Client: The target is the toxin CcdB from Myxococcota, and the binder is a minibinder.

Target sequence: MAQFDVYKNVRGGKFSLLLDVQTDLLARLATRVVVPMATVKQYGATPISRLNPIFKIQGARYVLVFQELAAIEANGLGEQVGTLAAHRAELVAALDLLLTGI

Starting binder sequence: SFRDRFPSDEAAREFRELLTSFAEDLARLSGEDSPELAAQVVERFARRRRAFARKFGIERSKDAGENFDAPASVLKKLAANPEIFAALASRLLS

Predicted starting complex, target first:
Amino acid sequence: MAQFDVYKNVRGGKFSLLLDVQTDLLARLATRVVVPMATVKQYGATPISRLNPIFKIQGARYVLVFQELAAIEANGLGEQVGTLAAHRAELVAALDLLLTGI
Amino acid sequence: SFRDRFPSDEAAREFRELLTSFAEDLARLSGEDSPELAAQVVERFARRRRAFARKFGIERSKDAGENFDAPASVLKKLAANPEIFAALASRLLS
């Protein structure tokens, strides 16, 4: 389980995938911090460019909704379906934007 | 890197101090049962973040959303969830 791995959301619904943004320094916590992901089709709203980047996972395009990040128990993470670690710079920029506003 | 978000070493250093102050406020809050105190901590950080942007001439991102600067919901999440704050800030404060 590494930062920016992508999992199925065991609750399902519009946010069918979860991006794990928990740092390795905090891997001992009982909870994981996740960014919810919805397909472009199901999201429906106009994505906010830097807070809502779009990536393809298993052939479908997903919007990452950083402003809806949440802490969940690890049992909310299903099967791993991929990783976005190759896009670390863009993902970290979105996390930084939540703190800095700039 | 975090430094790249800012126009200068001075700006990055000052924001890190601001963030450290917020972290200290959140730590004092964690033993308290006071929604009013939590709201004051969030409002203080939000005000200081706006003042920081003005001091360094930093424009807020339009693409962060119509009113991302008013992300009371995100900042309230940080005050209520130390694990969320840690996930966002630990890289920057370590």
């Amino acid at each position: 389980m590494a930062q920016f791995d992508v999992y199925k959301n065991v609750r399902g619904g519009k946010f069918s995938l979860l991006l794990d943004v928990q740092t390795d320094l905090l891997a001992r916590l009982a909870t994981r911090v996740v960014v919810p992901m919805a397909t472009v089709k199901q999201y429906g709203a106009t994505p906010i460019s830097r807070l809502n980047p779009i990536f393809k996972i298993q052939g479908a395009r997903y919007v990452l909704v950083f402003q809806e990040l949440a802490a969940i128990e690890a049992n909310g993470l299903g099967e791993q379906v991929g990783t976005l670690a190759a896009h670390r710079a863009e993902l970290v920029a979105a996390l930084d934007l939540l703190l800095t506003g700039i | 890197s975090f430094r790249d978000r800012f126009p200068s070493d001075e700006a990055a250093r000052e924001f890190r101090e601001l963030l450290t102050s917020f972290a200290e406020d959140l730590a004092r809050l964690s033993g308290e049962d006071s929604p009013e105190l939590a709201a004051q901590v969030v409002e203080r950080f939000a005000r200081r973040r706006r003042a920081f942007a003005r001091k360094f001439g930093i424009e807020r991102s339009k693409d962060a959303g119509e009113n991302f600067d008013a992300p009371a919901s995100v900042l309230k999440k940080l005050a209520a969830n130390p694990e969320i704050f840690a996930a966002l800030a630990s890289r920057l404060l370590s």

Consultant: Every structure here is computed, and every effect comes from a model's assessment of the interface, so nothing is measured.

Client: What happens with L19E, E83L and L92V in the binder? Leu19 rests on the target's Leu99, Glu83 on its Ala71, and Leu92 grazes its Asp96 and Leu99.

Consultant: This variant is far less likely to bind, by the model, and has no reliable placement on the target. Putting a charge against a leucine may be costly, but the three mutations cannot be separated.

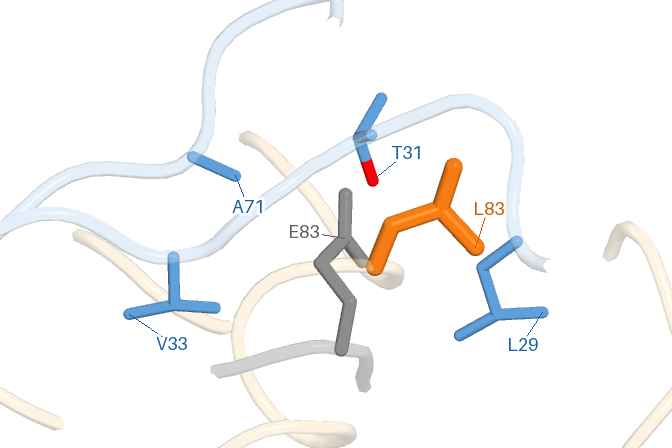
E83L near the target's Leu29, Thr31, Val33 and Ala71, with the old side chain gray, the new one orange and target residues blue. The close-ups each come from a single predicted structure, whose polar contacts are dashed; the discussion ignores those that don't recur across predictions.

Client: What about F2S, I58L and F68L? Phe2 brushes the target's Asp96 and Thr100, Ile58 meets its Ile102, and Phe68 lies against its Leu51, Leu97 and Gly101.

Consultant: They are predicted to be very damaging, again leaving no trustworthy pose. Losing the broad ring at binder position 68 is one possible cause. The starting design stays.

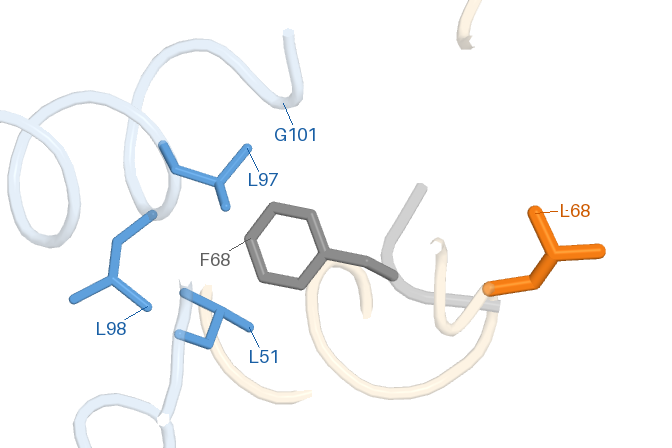
F68L with the target's Leu51, Leu97, Leu98 and Gly101.

Client: Suppose that same lightly touching Phe2 changes alone, as F2V?

Consultant: The variant is more likely to bind, by the model, and becomes the running best. Val2 has no lasting target contact, but in the binder's fourth helix Arg91 now meets the target's Val92, and Leu92 its Leu99. The benefit seems indirect, perhaps from letting that helix settle closer.

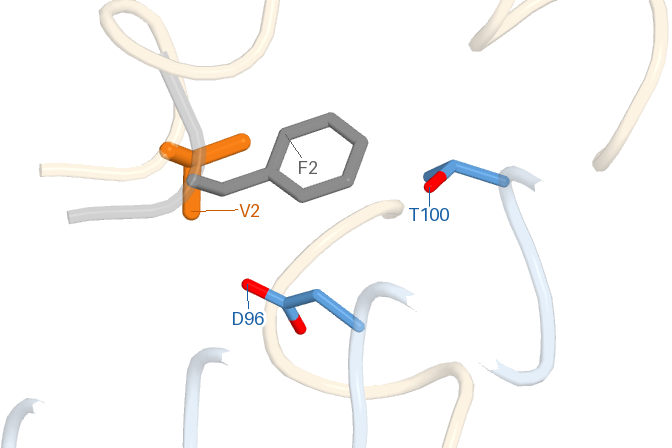
F2V with the target's Asp96 and Thr100.

Client: On top of that, I58L and S73R? Ile58, in a loop, touches the target's Ile102, while Ser73, in the third helix, has no regular partner.

Consultant: The pair is predicted to be advantageous, and both carry forward. Leu58 keeps the Ile102 contact, and Arg73 forms a salt bridge with the target's Glu68. That charge pairing is a plausible reason, though neither mutation is isolated.

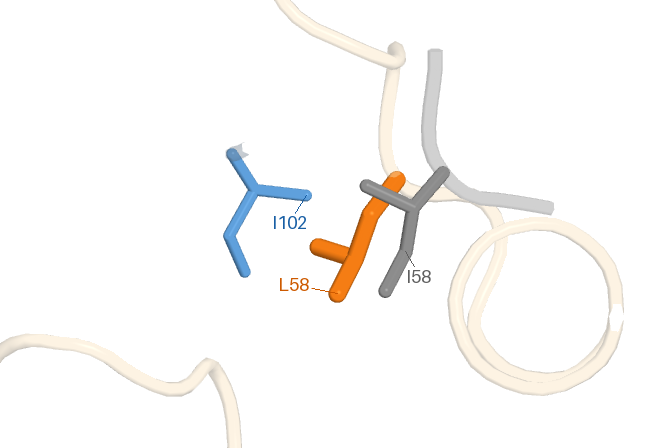
I58L with the target's Ile102.

Client: And N67I? The binder's Asn67, also in the third helix, makes no consistent target contact.

Consultant: By the model, binding becomes much less likely, and no dependable pose remains. The contacts do not explain this. Isoleucine branches close to the backbone and lacks asparagine's hydrogen-bonding group, so it might disturb the binder's local shape.

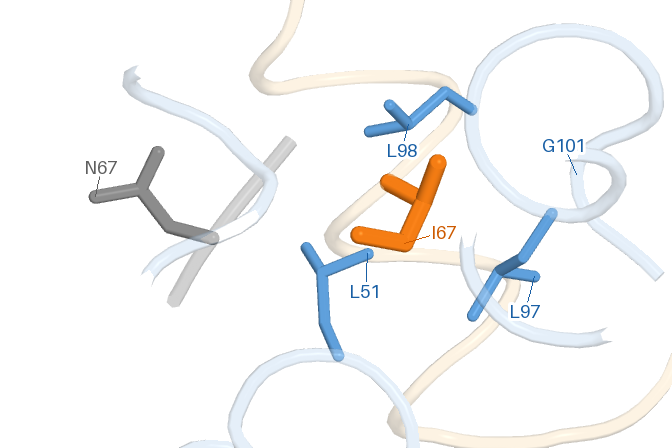
N67I, laid onto the earlier design's pose, with the target's Leu51, Leu97, Leu98 and Gly101.

Client: How does I84W fare? Ile84, in the fourth helix, covers the target's Leu69, Ala70 and Ala71.

Consultant: It is predicted to be strongly damaging. Tryptophan keeps both alanines and reaches the target's Val33, but leaves its Leu69. The binder's Arg5, Leu19 and Glu83 also lose packing contacts, suggesting that the ring is too bulky and shifts the fit.

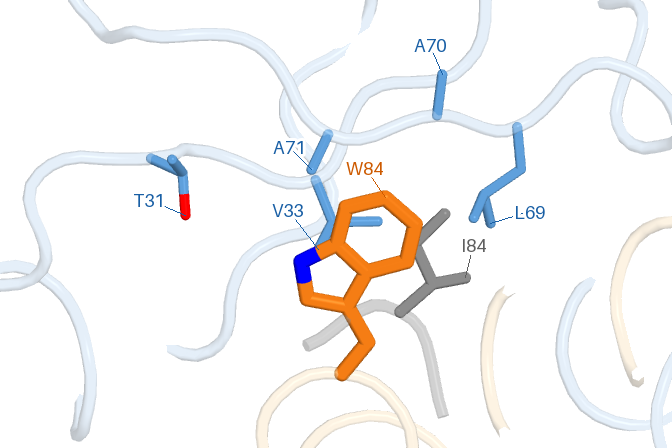
I84W with the target's Thr31, Val33, Leu69, Ala70 and Ala71.

Client: Then I84M at that spot, together with F15L? Phe15, in the first helix, leans on the target's Thr100.

Consultant: This variant is far less likely to bind, and the model cannot place it with confidence. Both side chains remain hydrophobic, so shape probably matters, though either mutation could be responsible.

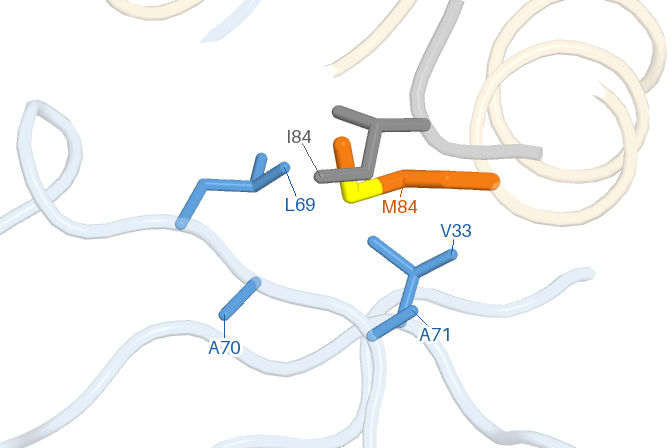
I84M with the target's Val33, Leu69, Ala70 and Ala71.

Client: What of F45Y, P71Q and L92I? Phe45 skims the target's Leu99, Pro71 has no steady partner, and Leu92 sits against Leu99.

Consultant: Together they are predicted to be advantageous, giving a new running best. Tyr45 hydrogen-bonds to the backbone of the target's Leu99, and Gln71 to that of its Leu97. Ile92 only grazes the target's Asp96, Leu99 and Thr100, while the binder's Arg49 gains contact with its Gly101.

The last turn of a helix typically leaves backbone carbonyls unpaired, and the target's helix ends here. A tyrosine hydroxyl and a glutamine amide could satisfy them, although the credit belongs to all three mutations as a set.

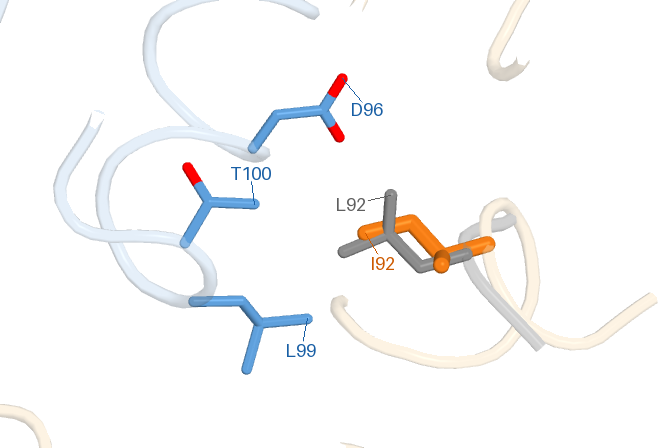
L92I with the target's Asp96, Leu99 and Thr100.

Client: How about D9P, L37A and L78M? Asp9 and Leu37 have no stable target contacts, and Leu78 just reaches the target's Leu99.

Consultant: They are predicted to be tolerated, with essentially no change, so the running best stays. Pro9 and Ala37 still lack partners, and Met78 presses more fully on Leu99. The binder's Arg5 trades the target's Ala93 for its Ile102, and Arg49 and Lys77 lose some packing. Gains and losses may cancel.

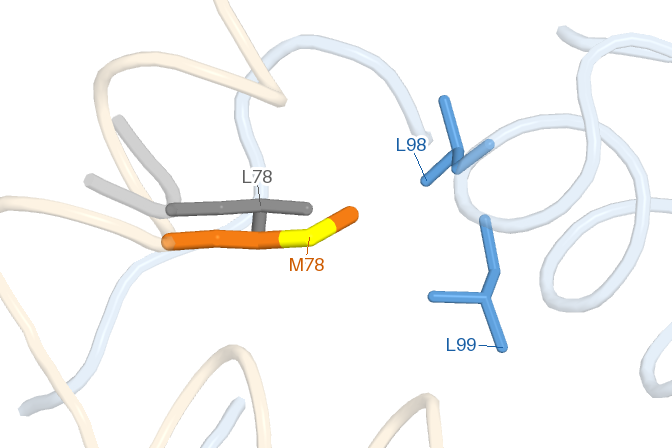
L78M with the target's Leu98 and Leu99.

Client: What does R49N do? Arg49, in the second helix, hydrogen-bonds to the backbone of the target's Leu98 and Leu99 and lies along its Thr100 and Gly101.

Consultant: Binding is much less likely, by the model. Asn49 bonds to the backbone of Thr100 instead, and the binder's Gln71 picks up Leu98. Arginine's reach and positive charge probably suit the helix end in a way the short, neutral asparagine cannot.

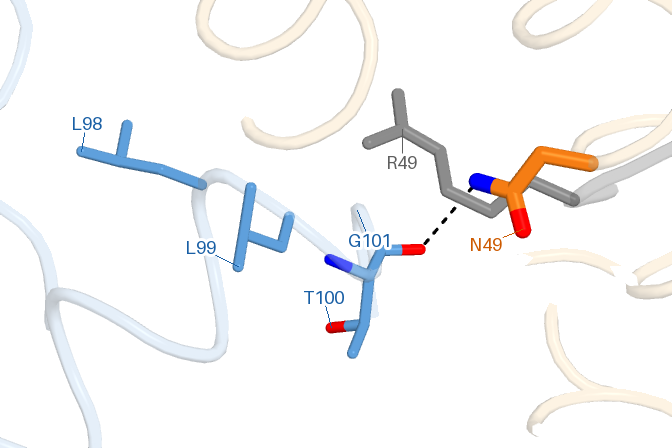
R49N with the target's Leu98, Leu99, Thr100 and Gly101.

Client: And R49N combined with N67I? Arg49 holds that helix end, and in the running best Asn67 lightly touches the target's Ile48, Ser49 and Leu51.

Consultant: The combination is predicted to be damaging, though less so than R49N alone. Asn49 again bonds to the target's Thr100, while Ile67 nestles against its Ile48, Leu97 and Gly101. That packing might partly compensate in this setting, but the variant is not kept.

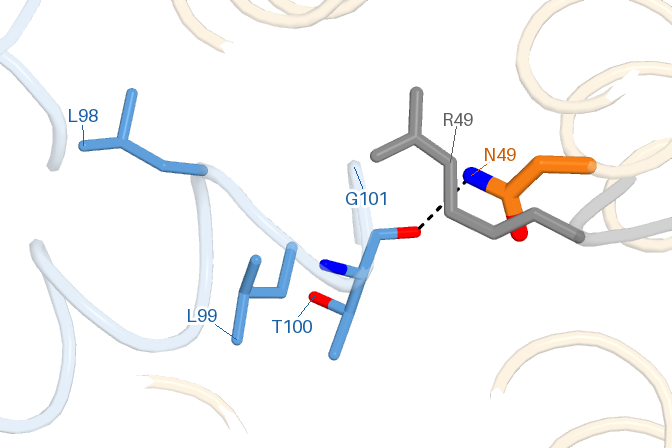
R49N, in the variant with N67I, beside the target's Leu98, Leu99, Thr100 and Gly101.

Client: What comes of L19F, F52W and A70L? Leu19 contacts the target's Leu99, Phe52 brushes its Ile102, and Ala70 meets its Gln67.

Consultant: The variant is far less likely to bind, by the model. Phe19 keeps Leu99, Trp52 packs against Ile102, and Leu70 adds the target's Leu51. However, the binder's Arg5 loses its salt bridge to the target's Asp96. The combined bulk may push the partners out of register.

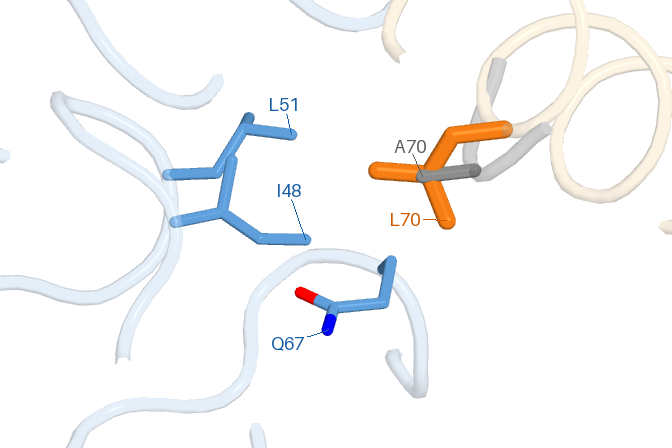
A70L with the target's Ile48, Leu51 and Gln67.

Client: What about N67I alone on the present running best, where Asn67 grazes the target's Ile48, Ser49 and Leu51?

Consultant: The predicted damage is large. Ile67 settles on the target's Leu97, but the binder's Lys77 loses its hydrogen bond to the backbone of the target's Gln67, and Arg49 loses its Gly101 contact. Isoleucine may unsettle the third helix, though the contacts do not show why it costs less alongside R49N.

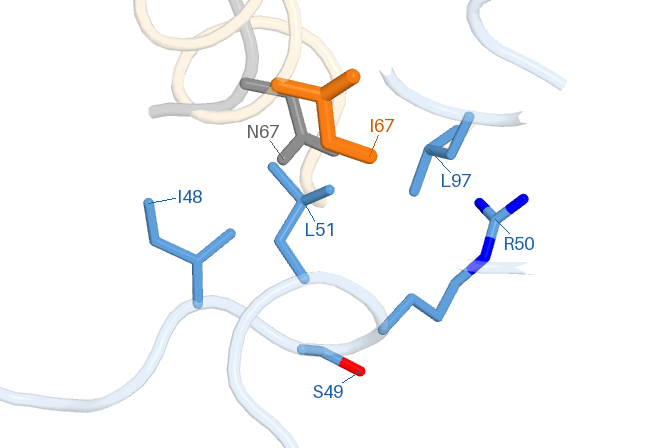
N67I with the target's Ile48, Ser49, Arg50, Leu51 and Leu97.

Client: And N67I with N81Y? Asn67 has those same light contacts, and Asn81, in a loop, has no steady one.

Consultant: By the model, this variant is much less likely to bind. Ile67 touches the target's Leu97 and Gly101, and Tyr81 its Ala71. Meanwhile the binder's Leu19 leaves the target's Leu99, and Arg49 loses its bond to Leu98. The new contacts seem to come at the expense of central ones.

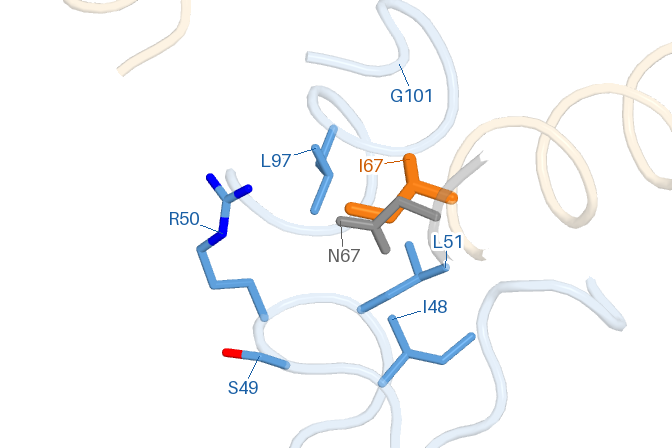
N67I, in the variant with N81Y, beside the target's Ile48, Ser49, Arg50, Leu51, Leu97 and Gly101.

Client: What if N81Y goes with D9P? Neither Asn81 nor Asp9 consistently touches the target.

Consultant: That is predicted to be highly damaging. Pro9 has no partner, Tyr81 only skims the target's Ala71, and the binder's Leu19 and Arg49 suffer the same losses as in the previous variant. Since D9P appeared in a tolerated set, suspicion falls on N81Y, which may distort the loop before the fourth helix.

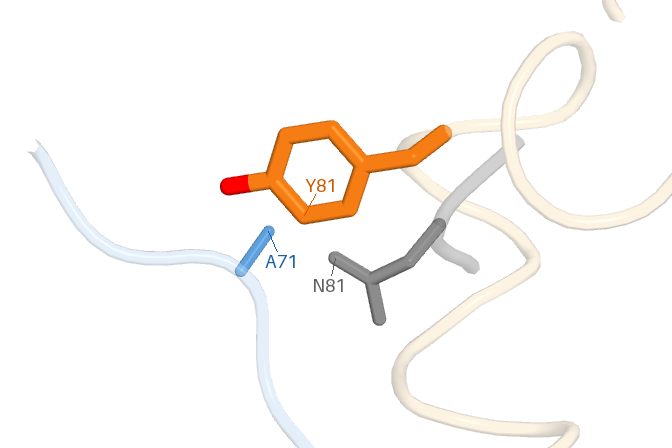
N81Y with the target's Ala71.

Client: How do L58V and V74M fare? Leu58 touches the target's Ile102, and Val74 fits against its Gln67 and Leu98.

Consultant: They make binding far less likely, by the model. Val58 keeps Ile102, and Met74 keeps Leu98 but loses Gln67. The binder's Arg49 also gives up its bond to Leu98. The longer methionine may crowd this spot, but the shorter valine could contribute too.

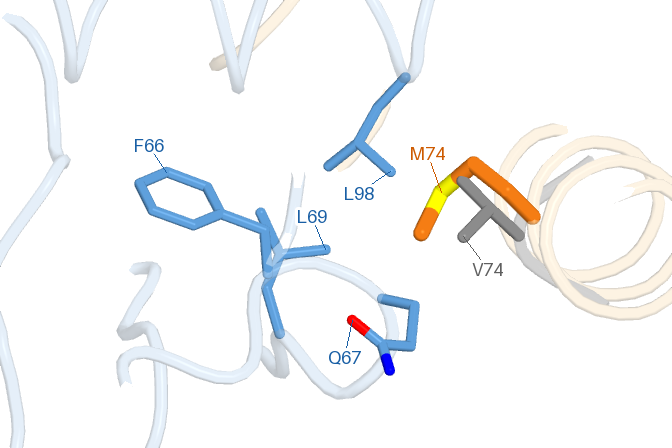
V74M with the target's Phe66, Gln67, Leu69 and Leu98.

Client: What about F52L, K62P and N67I? Phe52 grazes the target's Ile102, Lys62 has no regular partner, and Asn67 brushes its Ile48, Ser49 and Leu51.

Consultant: The set is predicted to be severely damaging. Leu52 and Pro62 have no lasting target contacts, while Ile67 meets the target's Leu97 and Gly101. The binder's Phe15 moves from the target's Thr100 to its Ile102, and Leu19 loses Leu99. N67I could account for the decline, given how it fares alone, but the others are not cleared.

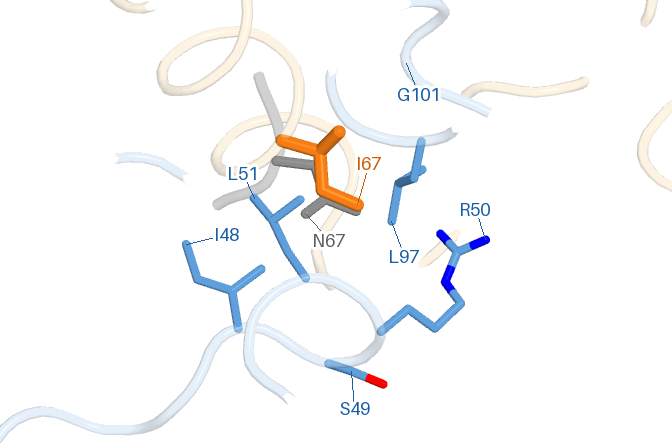
N67I, in the variant with F52L and K62P, beside the target's Ile48, Ser49, Arg50, Leu51, Leu97 and Gly101.

Client: Which design is best overall?

Consultant: It is the one carrying F2V, F45Y, I58L, P71Q, S73R and L92I. By the model, it is far more likely to bind than the starting design, and its interface is confidently predicted.

Final binder sequence: SVRDRFPSDEAAREFRELLTSFAEDLARLSGEDSPELAAQVVERYARRRRAFARKFGLERSKDAGENFDAQARVLKKLAANPEIFAALASRILS

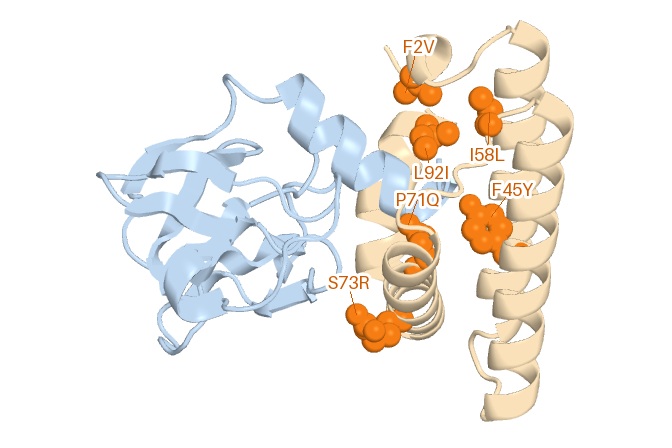
The whole final complex, with the target pale blue, the binder pale orange and side chains that differ from the start as orange spheres.

Client: So what does this target want from a binder?

Consultant: The predictions favor hydrogen-bond donors aimed at the backbone of the target's Leu97 to Leu99, supplied by the binder's Tyr45, Arg49 and Gln71. Around them they favor well-fitted hydrophobic side chains: the binder's Leu19, Phe85 and Leu88 against the target's Leu99, Val74 against its Leu98, Phe15 against its Thr100, and Phe6 and Leu58 against its Ile102.

The target's Leu69 to Ala71 stretch suits the binder's compact Ile84, with Lys77 bonding to the backbone nearby. Its Asp96 takes positive partners, the binder's Arg5 and Arg91. The Arg73 salt bridge is not among the final design's main contacts, so its value is less certain.

In the binder, the predictions argue against asparagine at 49, isoleucine at 67, tryptophan at 84 and probably tyrosine at 81. Added hydrophobic contact is no assurance of better predicted binding, especially when it disturbs the hold on the end of the target's helix.